Researcher: The target is a DUF1659 domain-containing protein from Clostridium, or possibly one domain of it. Our binder, a nanobody, is modelled against a site made of a helical stretch and a neighbouring loop.

Target sequence: MAITRIQTGCTLAIEVQKGEDKLGDPIYTKKNFSSVNPKRTPEEVFEVAQAFEKIFANDCKNYFITDISKLMQEED

Starting binder: QVQLQESGGGLVQAGGSLRLSCAASGSILIVVIMDWDRQAPGKQRELVATISLKGTTTYADSVKGRFTISRDNAKNTVYLQMNSLKPEDTAVYYCNADIILPDYKLYDYWGQGTQVTVSS

Modelled complex:
């Protein structure tokens, strides 16, 4: 009896500059996009992030992928 | 409201060619990634080809060298040129796209599918 991992969700997070602190250093906020198709490769998700970056017109710092998977016991 | 509409399917003899089209319509900010998937009777849906906004393509091993994906960004349309068709290419072909709407959110859309039948 095998245990399988089924990816059920994928979230892209982008750190986008929202302003500066008292010392003039950039402050970032994390924007999440929870409907990323799980079949996309990291390279494809990065292109999605770049599309958002152009739309935001703000500096972006880091990009994160969070994958959520369901563990399932296979039935006969 | 966004819709993906496939066209170009049909019946073709082995060795023949077909060109599929899929147009995205509605209030769209940007279509980022477009792909074609297929599902044959009794089989799981499989990814056939992808094309990103900047034109990077990928292909399933079973179609490399025979199928070419392309896109027209002005029309939000993706194409699949299918050459040297084989009976095992018989399936319903689905268009799928990652689309950013004016609310600045990402959405996943699927078309309803178009039948491709390759006879020997």
């Amino acid at each position: 009896m095998a245990i399988t991992r089924i990816q059920t969700g994928c979230t892209l997070a982008i750190e986008v500059q929202k302003g500066e602190d008292k010392l003039g250093d950039p402050i970032y906020t994390k924007k999440n996009f929870s409907s990323v198709n799980p079949k996309r490769t990291p390279e494809e998700v990065f292109e999605v992030a770049q599309a958002f970056e152009k739309i935001f017109a703000n500096d972006c710092k880091n990009y994160f992928i969070t994958d959520i998977s369901k563990l399932m016991q296979e039935e006969d | 409201q966004v819709q993906l509409q496939e066209s170009g399917g049909g019946l073709v003899q082995a060795g023949g060619s077909l060109r599929l089209s899929c147009a995205a319509s509605g209030s769209i900010l940007i279509v980022v990634i477009m792909d074609w998937d297929r599902q044959a009777p009794g089989k799981q849906r499989e990814l056939v080809a992808t094309i990103s906004l900047k034109g990077t393509t990928t292909y399933a091993d079973s179609v490399k060298g025979r199928f070419t994906i392309s896109r027209d960004n002005a029309k939000n349309t993706v194409y699949l040129q299918m050459n040297s068709l084989k009976p095992e290419d018989t399936a319903v072909y689905y268009c799928n796209a990652d689309i950013i709407l004016p609310d600045y959110k990402l959405y996943d859309y699927w078309g309803q599918g178009t039948q491709v039948t390759v006879s020997s």

Modeller: Every structure and outcome here comes from prediction, and no binding has been measured. Numbering is sequential along each chain, with no antibody scheme. The target's loop presents Lys39 and Arg40, and its helical stretch offers acidic Glu44 and Glu47 alongside nonpolar Val48, Ala51, Phe52 and Ile55. Each mutant is built on and compared with the template, the best binder so far.

Researcher: What is N96R+A97V+L106S likely to do to binding?

Modeller: Likely diminish it greatly. In the template, binder Asn96 hydrogen-bonds to target Asn37, Lys39 and Arg40, Ala97 grazes that arginine, and Leu106 rests against target Val36, Val48 and Phe52. The mutant has no reliable placement. Added positive charge and lost hydrophobic contact could both contribute.

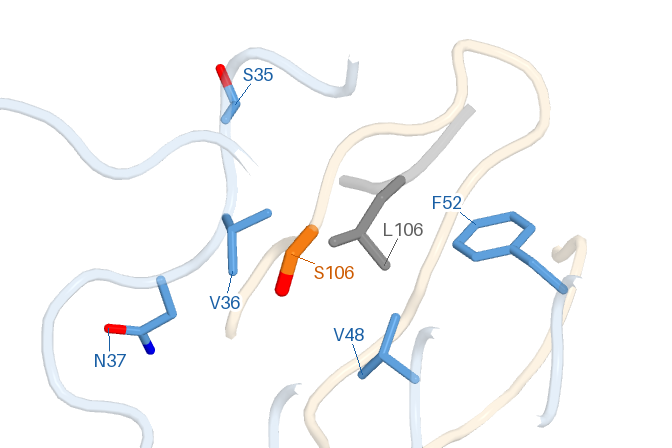
L106S near target Val36, Val48 and Phe52, with the old side chain gray, the new one orange and target residues blue. These views use one predicted model apiece and draw its polar contacts as dashes; some don't hold up in repeat predictions, and the text doesn't count them.

Researcher: Does the L53I mutant bind more tightly than the template?

Modeller: No, it is predicted to bind about as tightly, so the template stays. Either side chain at this CDR2 position only brushes target Glu47. Binder Lys54 loses its backbone hydrogen bond to that glutamate, at no evident cost.

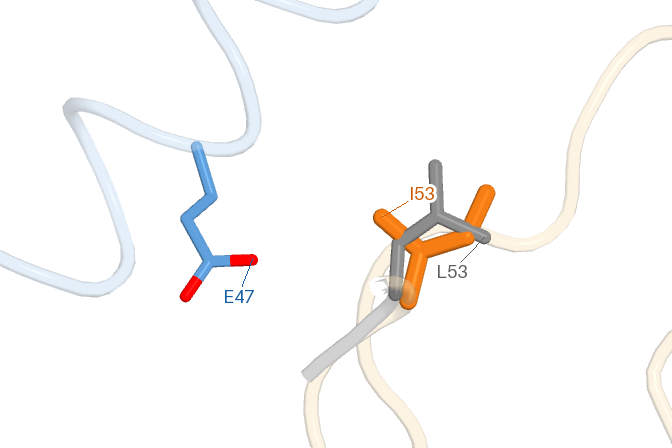
L53I with target Glu47.

Researcher: Hypothetically, would S52T make binding worse or better?

Modeller: Better, by prediction, and it becomes the template. Threonine keeps this CDR2 serine's hydrogen bond to target Glu47 and also nestles against it, presumably thanks to the extra methyl group. That seems to outweigh losing the hydrogen bond from binder Thr50 to target Glu44.

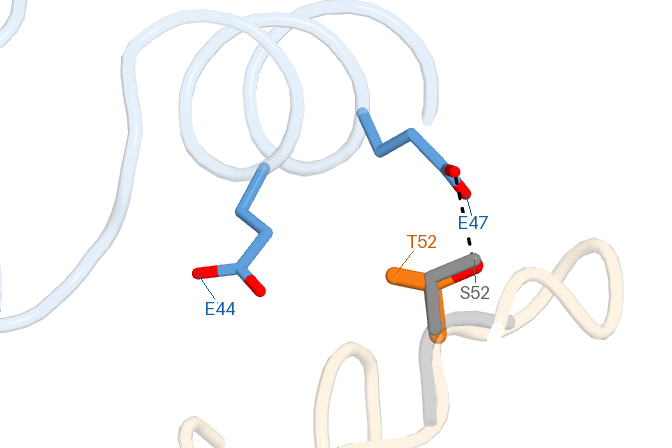
S52T with target Glu44 and Glu47.

Researcher: Would one anticipate weaker binding from K105G?

Modeller: No, comparable binding is anticipated, and the template is unchanged. This CDR3 position hardly reaches target Phe52 as either lysine or glycine, so the side chain appears to contribute little.

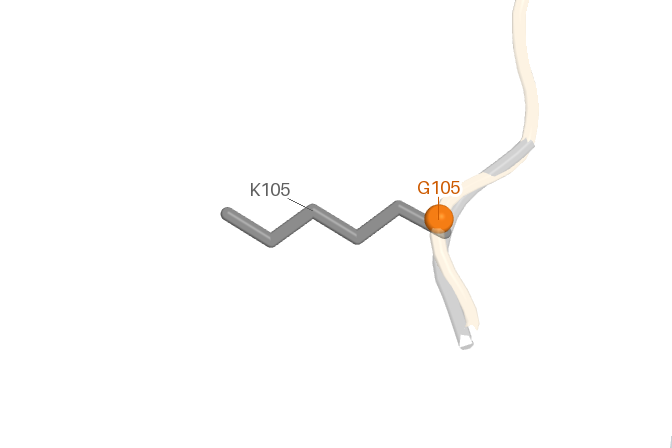
K105G, with no target residue close enough to draw.

Researcher: Does D35Q sacrifice binding strength?

Modeller: Yes, a great deal in the prediction. Binder Asp35 forms salt bridges with target Lys39 and Arg40, and with glutamine the complex cannot be modelled with confidence. An amide can still hydrogen-bond, which suggests this basic patch needs the negative charge.

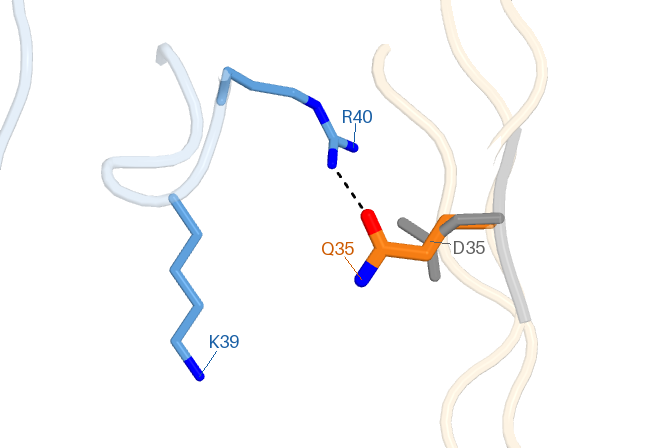
D35Q with target Lys39 and Arg40.

Researcher: What would I33M+D98L+Y104R likely do?

Modeller: Likely weaken binding severely. Binder Ile33 lies against target Arg40, Glu44 and Val48, Asp98 pairs with that arginine, and Tyr104 covers target Ile55. No dependable arrangement emerges for the mutant. Losing the salt bridge is a plausible cause, but the substitutions can't be separated here.

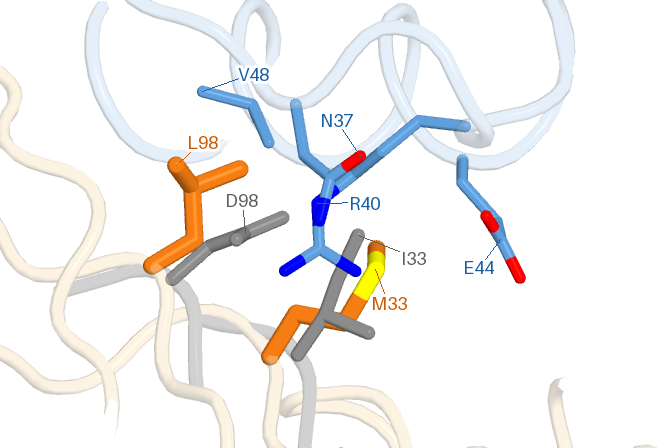
I33M and D98L with target Asn37, Arg40, Glu44 and Val48.

Researcher: Does D98F on its own bind more tightly than the template?

Modeller: No, far less tightly in the model, which finds no convincing way to dock it. Phenylalanine cannot replace this CDR3 aspartate's salt bridge to target Arg40, and it probably brings unwelcome bulk to a polar spot.

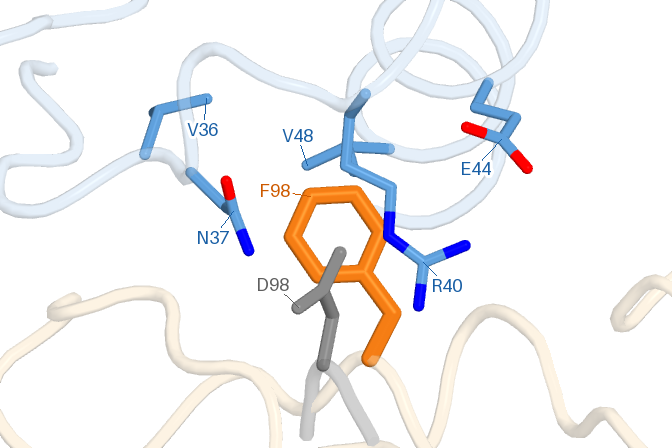
D98F with target Asn37, Arg40 and their neighbours.

Researcher: Would I33L make the binder worse or better?

Modeller: Worse, according to the prediction. Leucine meets the same target residues as isoleucine, Arg40, Glu44 and Val48, but binder Asn96 loses its hydrogen bond to target Asn37. Moving the branch point may disturb the fit nearby.

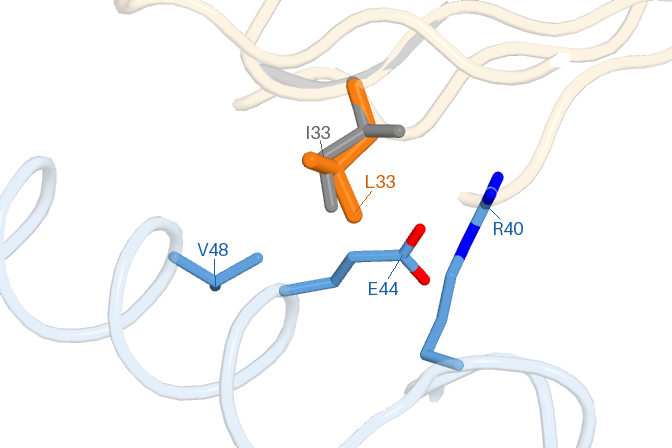
I33L with target Arg40, Glu44 and Val48.

Researcher: Should we expect I33Y+T50H+L53V to bind less well?

Modeller: Yes, much weaker binding is expected. Binder Ile33 sits directly against the target, while Thr50 skims target Arg40 and Glu44, and Leu53 skims target Glu47. The mutant's placement is too uncertain to read contacts from. The larger rings may crowd the interface, though no single substitution can be blamed.

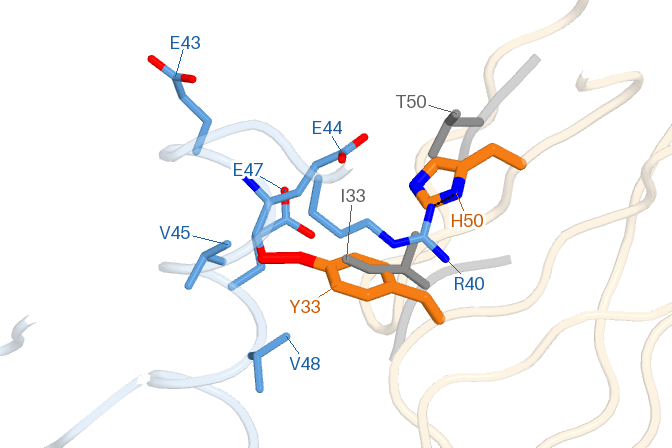
I33Y and T50H with target Arg40, Glu44, Val48 and their neighbours.

Researcher: Does D98V cost binding strength?

Modeller: Yes, the predicted loss is large, with no trustworthy complex. Valine is much smaller than phenylalanine, so bulk alone is an unlikely explanation for both. Each removes the binder's carboxylate from beside target Arg40.

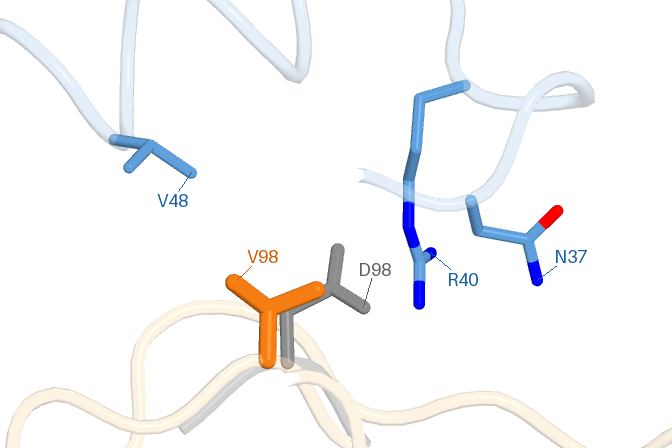
D98V with target Asn37, Arg40 and Val48.

Researcher: What is T57I likely to do?

Modeller: Likely enhance binding, so it joins the template. Neither side chain at this CDR2 position makes lasting contact with the target. However, binder Thr56 gains a hydrogen bond to target Glu47, and Asp98 now hydrogen-bonds to target Asn37 and lies snugly against Arg40. The effect looks indirect, and the contacts don't reveal how it arises.

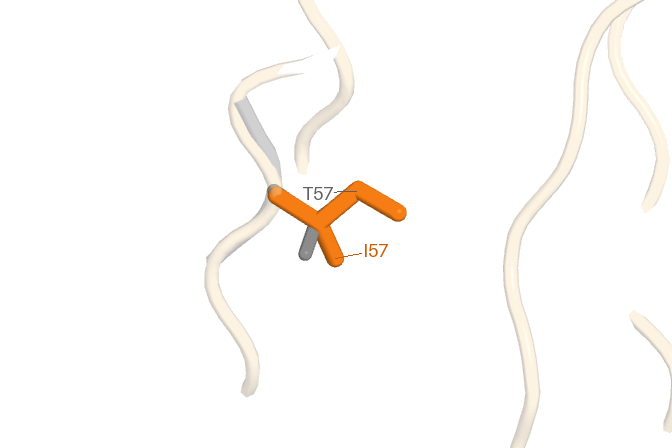
T57I, with no target residue near enough to show.

Researcher: Does L29H+D35S+T52S bind more tightly than this template?

Modeller: No, it is modelled as far weaker. Binder His29 still meets target Ile55, but Ser35 trades the salt bridges to target Lys39 and Arg40 for a hydrogen bond to the arginine. Binder Ser52 keeps its hydrogen bond to target Glu47 without threonine's close fit. Other contacts go too, including binder Val32 against target Ala51. The result agrees with the earlier single substitutions at 35 and 52.

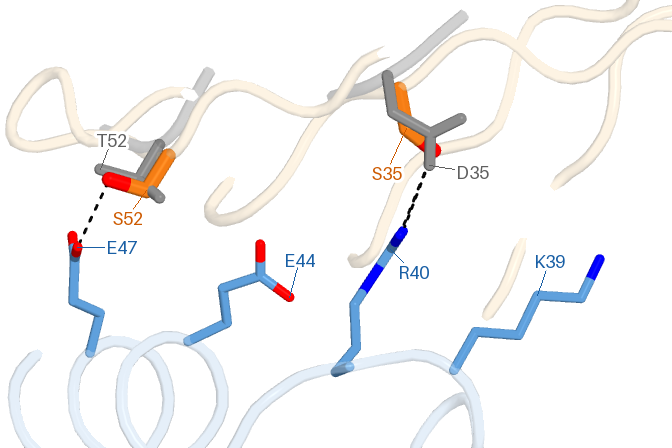
D35S and T52S with target Lys39, Arg40, Glu44 and Glu47.

Researcher: Hypothetically, is I30R+T56R+Y107K worse or better?

Modeller: Better in the prediction, and all three are carried forward. Binder Arg30 reaches target Ile55, whereas Ile30 makes no persistent contact in the template. Binder Arg56 turns threonine's hydrogen bond with target Glu47 into a salt bridge and leans on Glu43. Binder Lys107 mostly gives up tyrosine's contact with target Ser35. A positive charge suits those glutamates, but the gain belongs to the set.

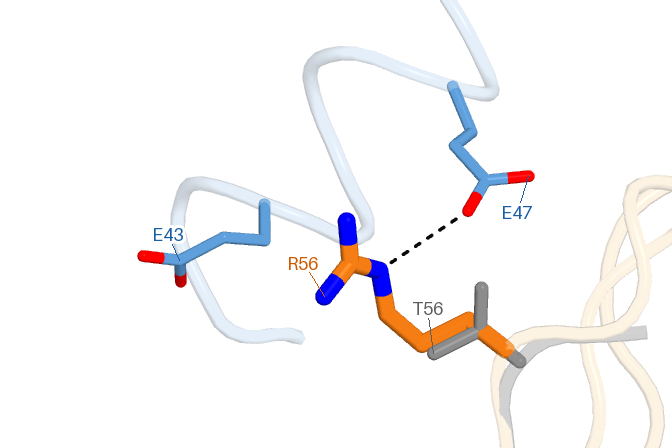
T56R with target Glu43 and Glu47.

Researcher: Would one anticipate T52Y+D98I+Y104V to bind less well?

Modeller: Yes, far weaker binding is anticipated, and no credible bound structure appears. The binder gives up Thr52, which holds target Glu47, Asp98, which holds target Asn37 and Arg40, and Tyr104, which rests on target Ile55. Given the single substitutions at 98, losing that acid may be enough.

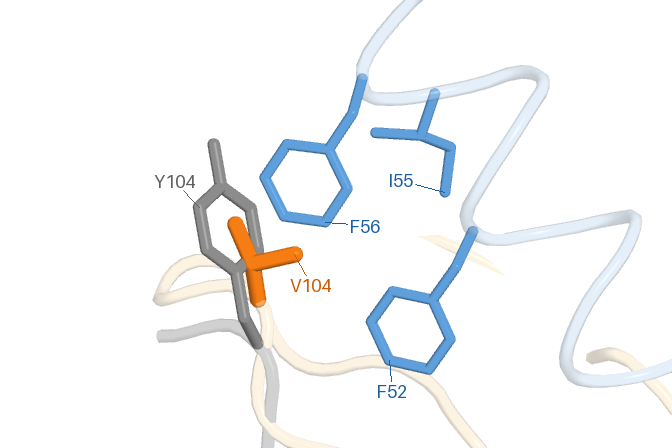
Y104V with target Phe52, Ile55 and Phe56.

Researcher: Does T50R+K54P+Y104W sacrifice strength?

Modeller: Yes, heavily, in the model. Binder Arg50 gains a salt bridge to target Glu44 but lies near target Lys39 and Arg40, which probably repel it. Binder Pro54, lacking a backbone NH, loses lysine's backbone hydrogen bond to target Glu47, and the bond to target Gln50 also goes. Binder Trp104 still covers target Ile55, while Arg56 and Asp98 fit less closely. The costs can't be apportioned.

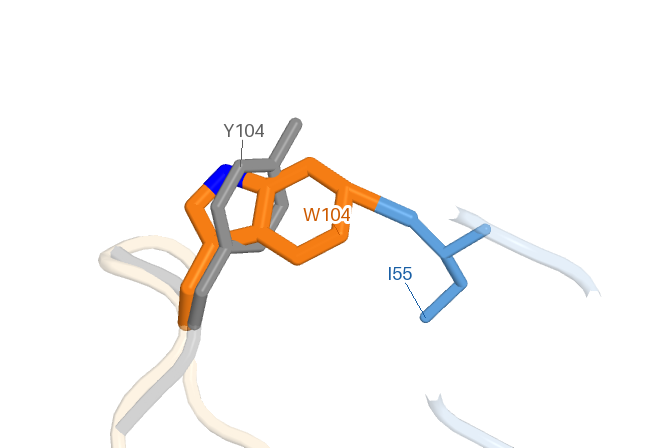
Y104W with target Ile55.

Researcher: What's the likely effect of L29G+K54L+Y104E?

Modeller: Likely diminished binding. Binder Gly29 loses leucine's contact with target Ile55. Binder Leu54 keeps the backbone bond to target Glu47 but loses the hydrogen bond to Gln50. Binder Glu104 still touches target Ile55, though an acid seems a poor partner for it. Any of these could contribute.

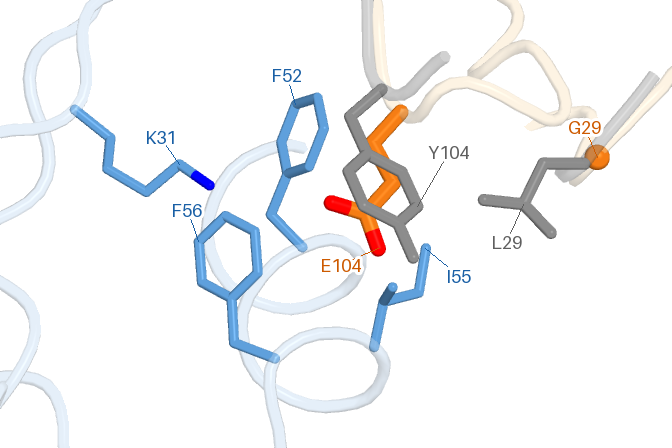
Y104E and L29G with target Lys31, Phe52, Ile55 and Phe56.

Researcher: Does R56K bind more tightly than the template?

Modeller: No, about as tightly by prediction, so arginine stays. Lysine only grazes target Glu43 and Glu47, losing the salt bridge. That bridge therefore seems dispensable, and is doubtful as the sole reason for the earlier gain.

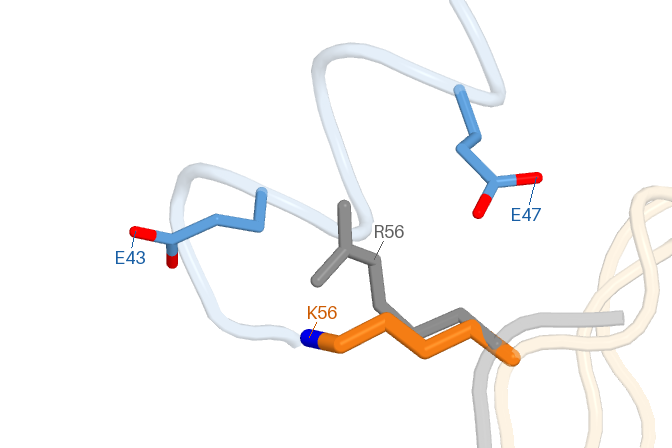
R56K with target Glu43 and Glu47.

Researcher: Would L29M+R56H+Y104L be worse or better?

Modeller: Neither, in the prediction, and the template stands. Binder Met29 draws back from target Ile55, His56 hydrogen-bonds to target Glu47 in place of the salt bridge, and Leu104 touches both target Ile55 and Phe56. These positions may be tolerant, or gains and losses may cancel.

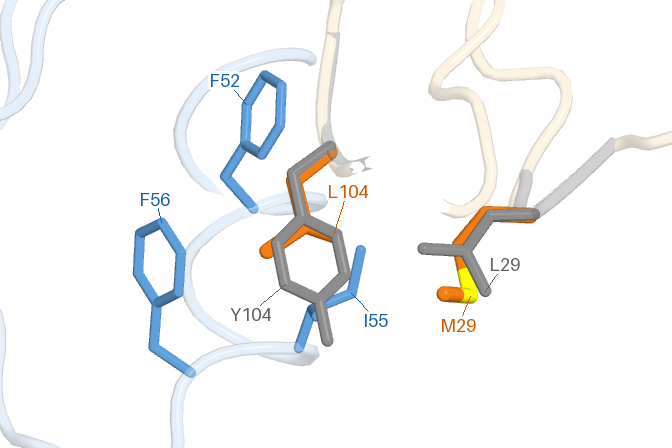
Y104L and L29M with target Phe52, Ile55 and Phe56.

Researcher: Is L29I+R30K+L106V expected to bind less well?

Modeller: Yes, much weaker binding is expected. Binder Ile29 keeps contact with target Ile55, but Lys30 loses it. The shorter binder Val106 retains target Val48 and Phe52 but no longer reaches Val36, while binder Tyr104 picks up target Phe56. Reduced reach may matter, though none of these substitutions is isolated.

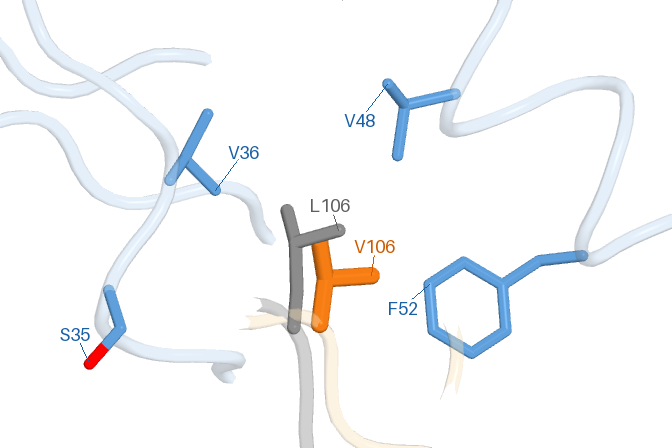
L106V with target Ser35, Val36, Val48 and Phe52.

Researcher: Which design is best overall?

Modeller: The one carrying I30R+S52T+T56R+T57I+Y107K. It is predicted to bind far better than the starting nanobody, with moderate confidence in its interface.

Final binder: QVQLQESGGGLVQAGGSLRLSCAASGSILRVVIMDWDRQAPGKQRELVATITLKGRITYADSVKGRFTISRDNAKNTVYLQMNSLKPEDTAVYYCNADIILPDYKLKDYWGQGTQVTVSS

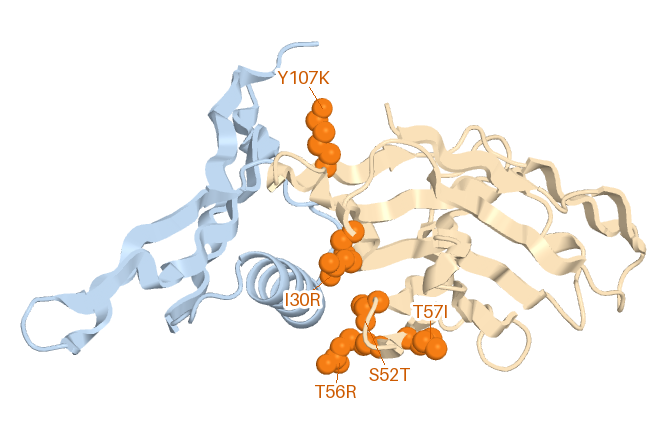
The whole final complex, target pale blue and binder pale orange, with side chains that differ from the start as orange spheres.

Researcher: So what does this target want from a binder?

Modeller: Most clearly, the predictions favor acids facing its Lys39 and Arg40. These are binder Asp35 and Asp98, supported by Asp37 and polar Asn96. Next to them, isoleucine is preferred to leucine at binder position 33.

Around target Glu47, they favor threonine at binder position 52, with Lys54 supplying hydrogen bonds. Position 56 accepts arginine or lysine, and perhaps histidine. Isoleucine at 57 helps without steady contact.

The target's nonpolar patch, from Val36 and Val48 to Ile55, is covered chiefly by binder Leu29, Val32, Ile100, Tyr104 and Leu106, with Arg30 alongside. Hydrophobic side chains with enough reach appear favored, though that evidence comes from combined substitutions.

The predictions argue most firmly against neutralizing binder Asp35 or Asp98. More tentatively, they disfavor positive charge near the target's basic patch, proline at binder position 54 and shorter side chains at 106.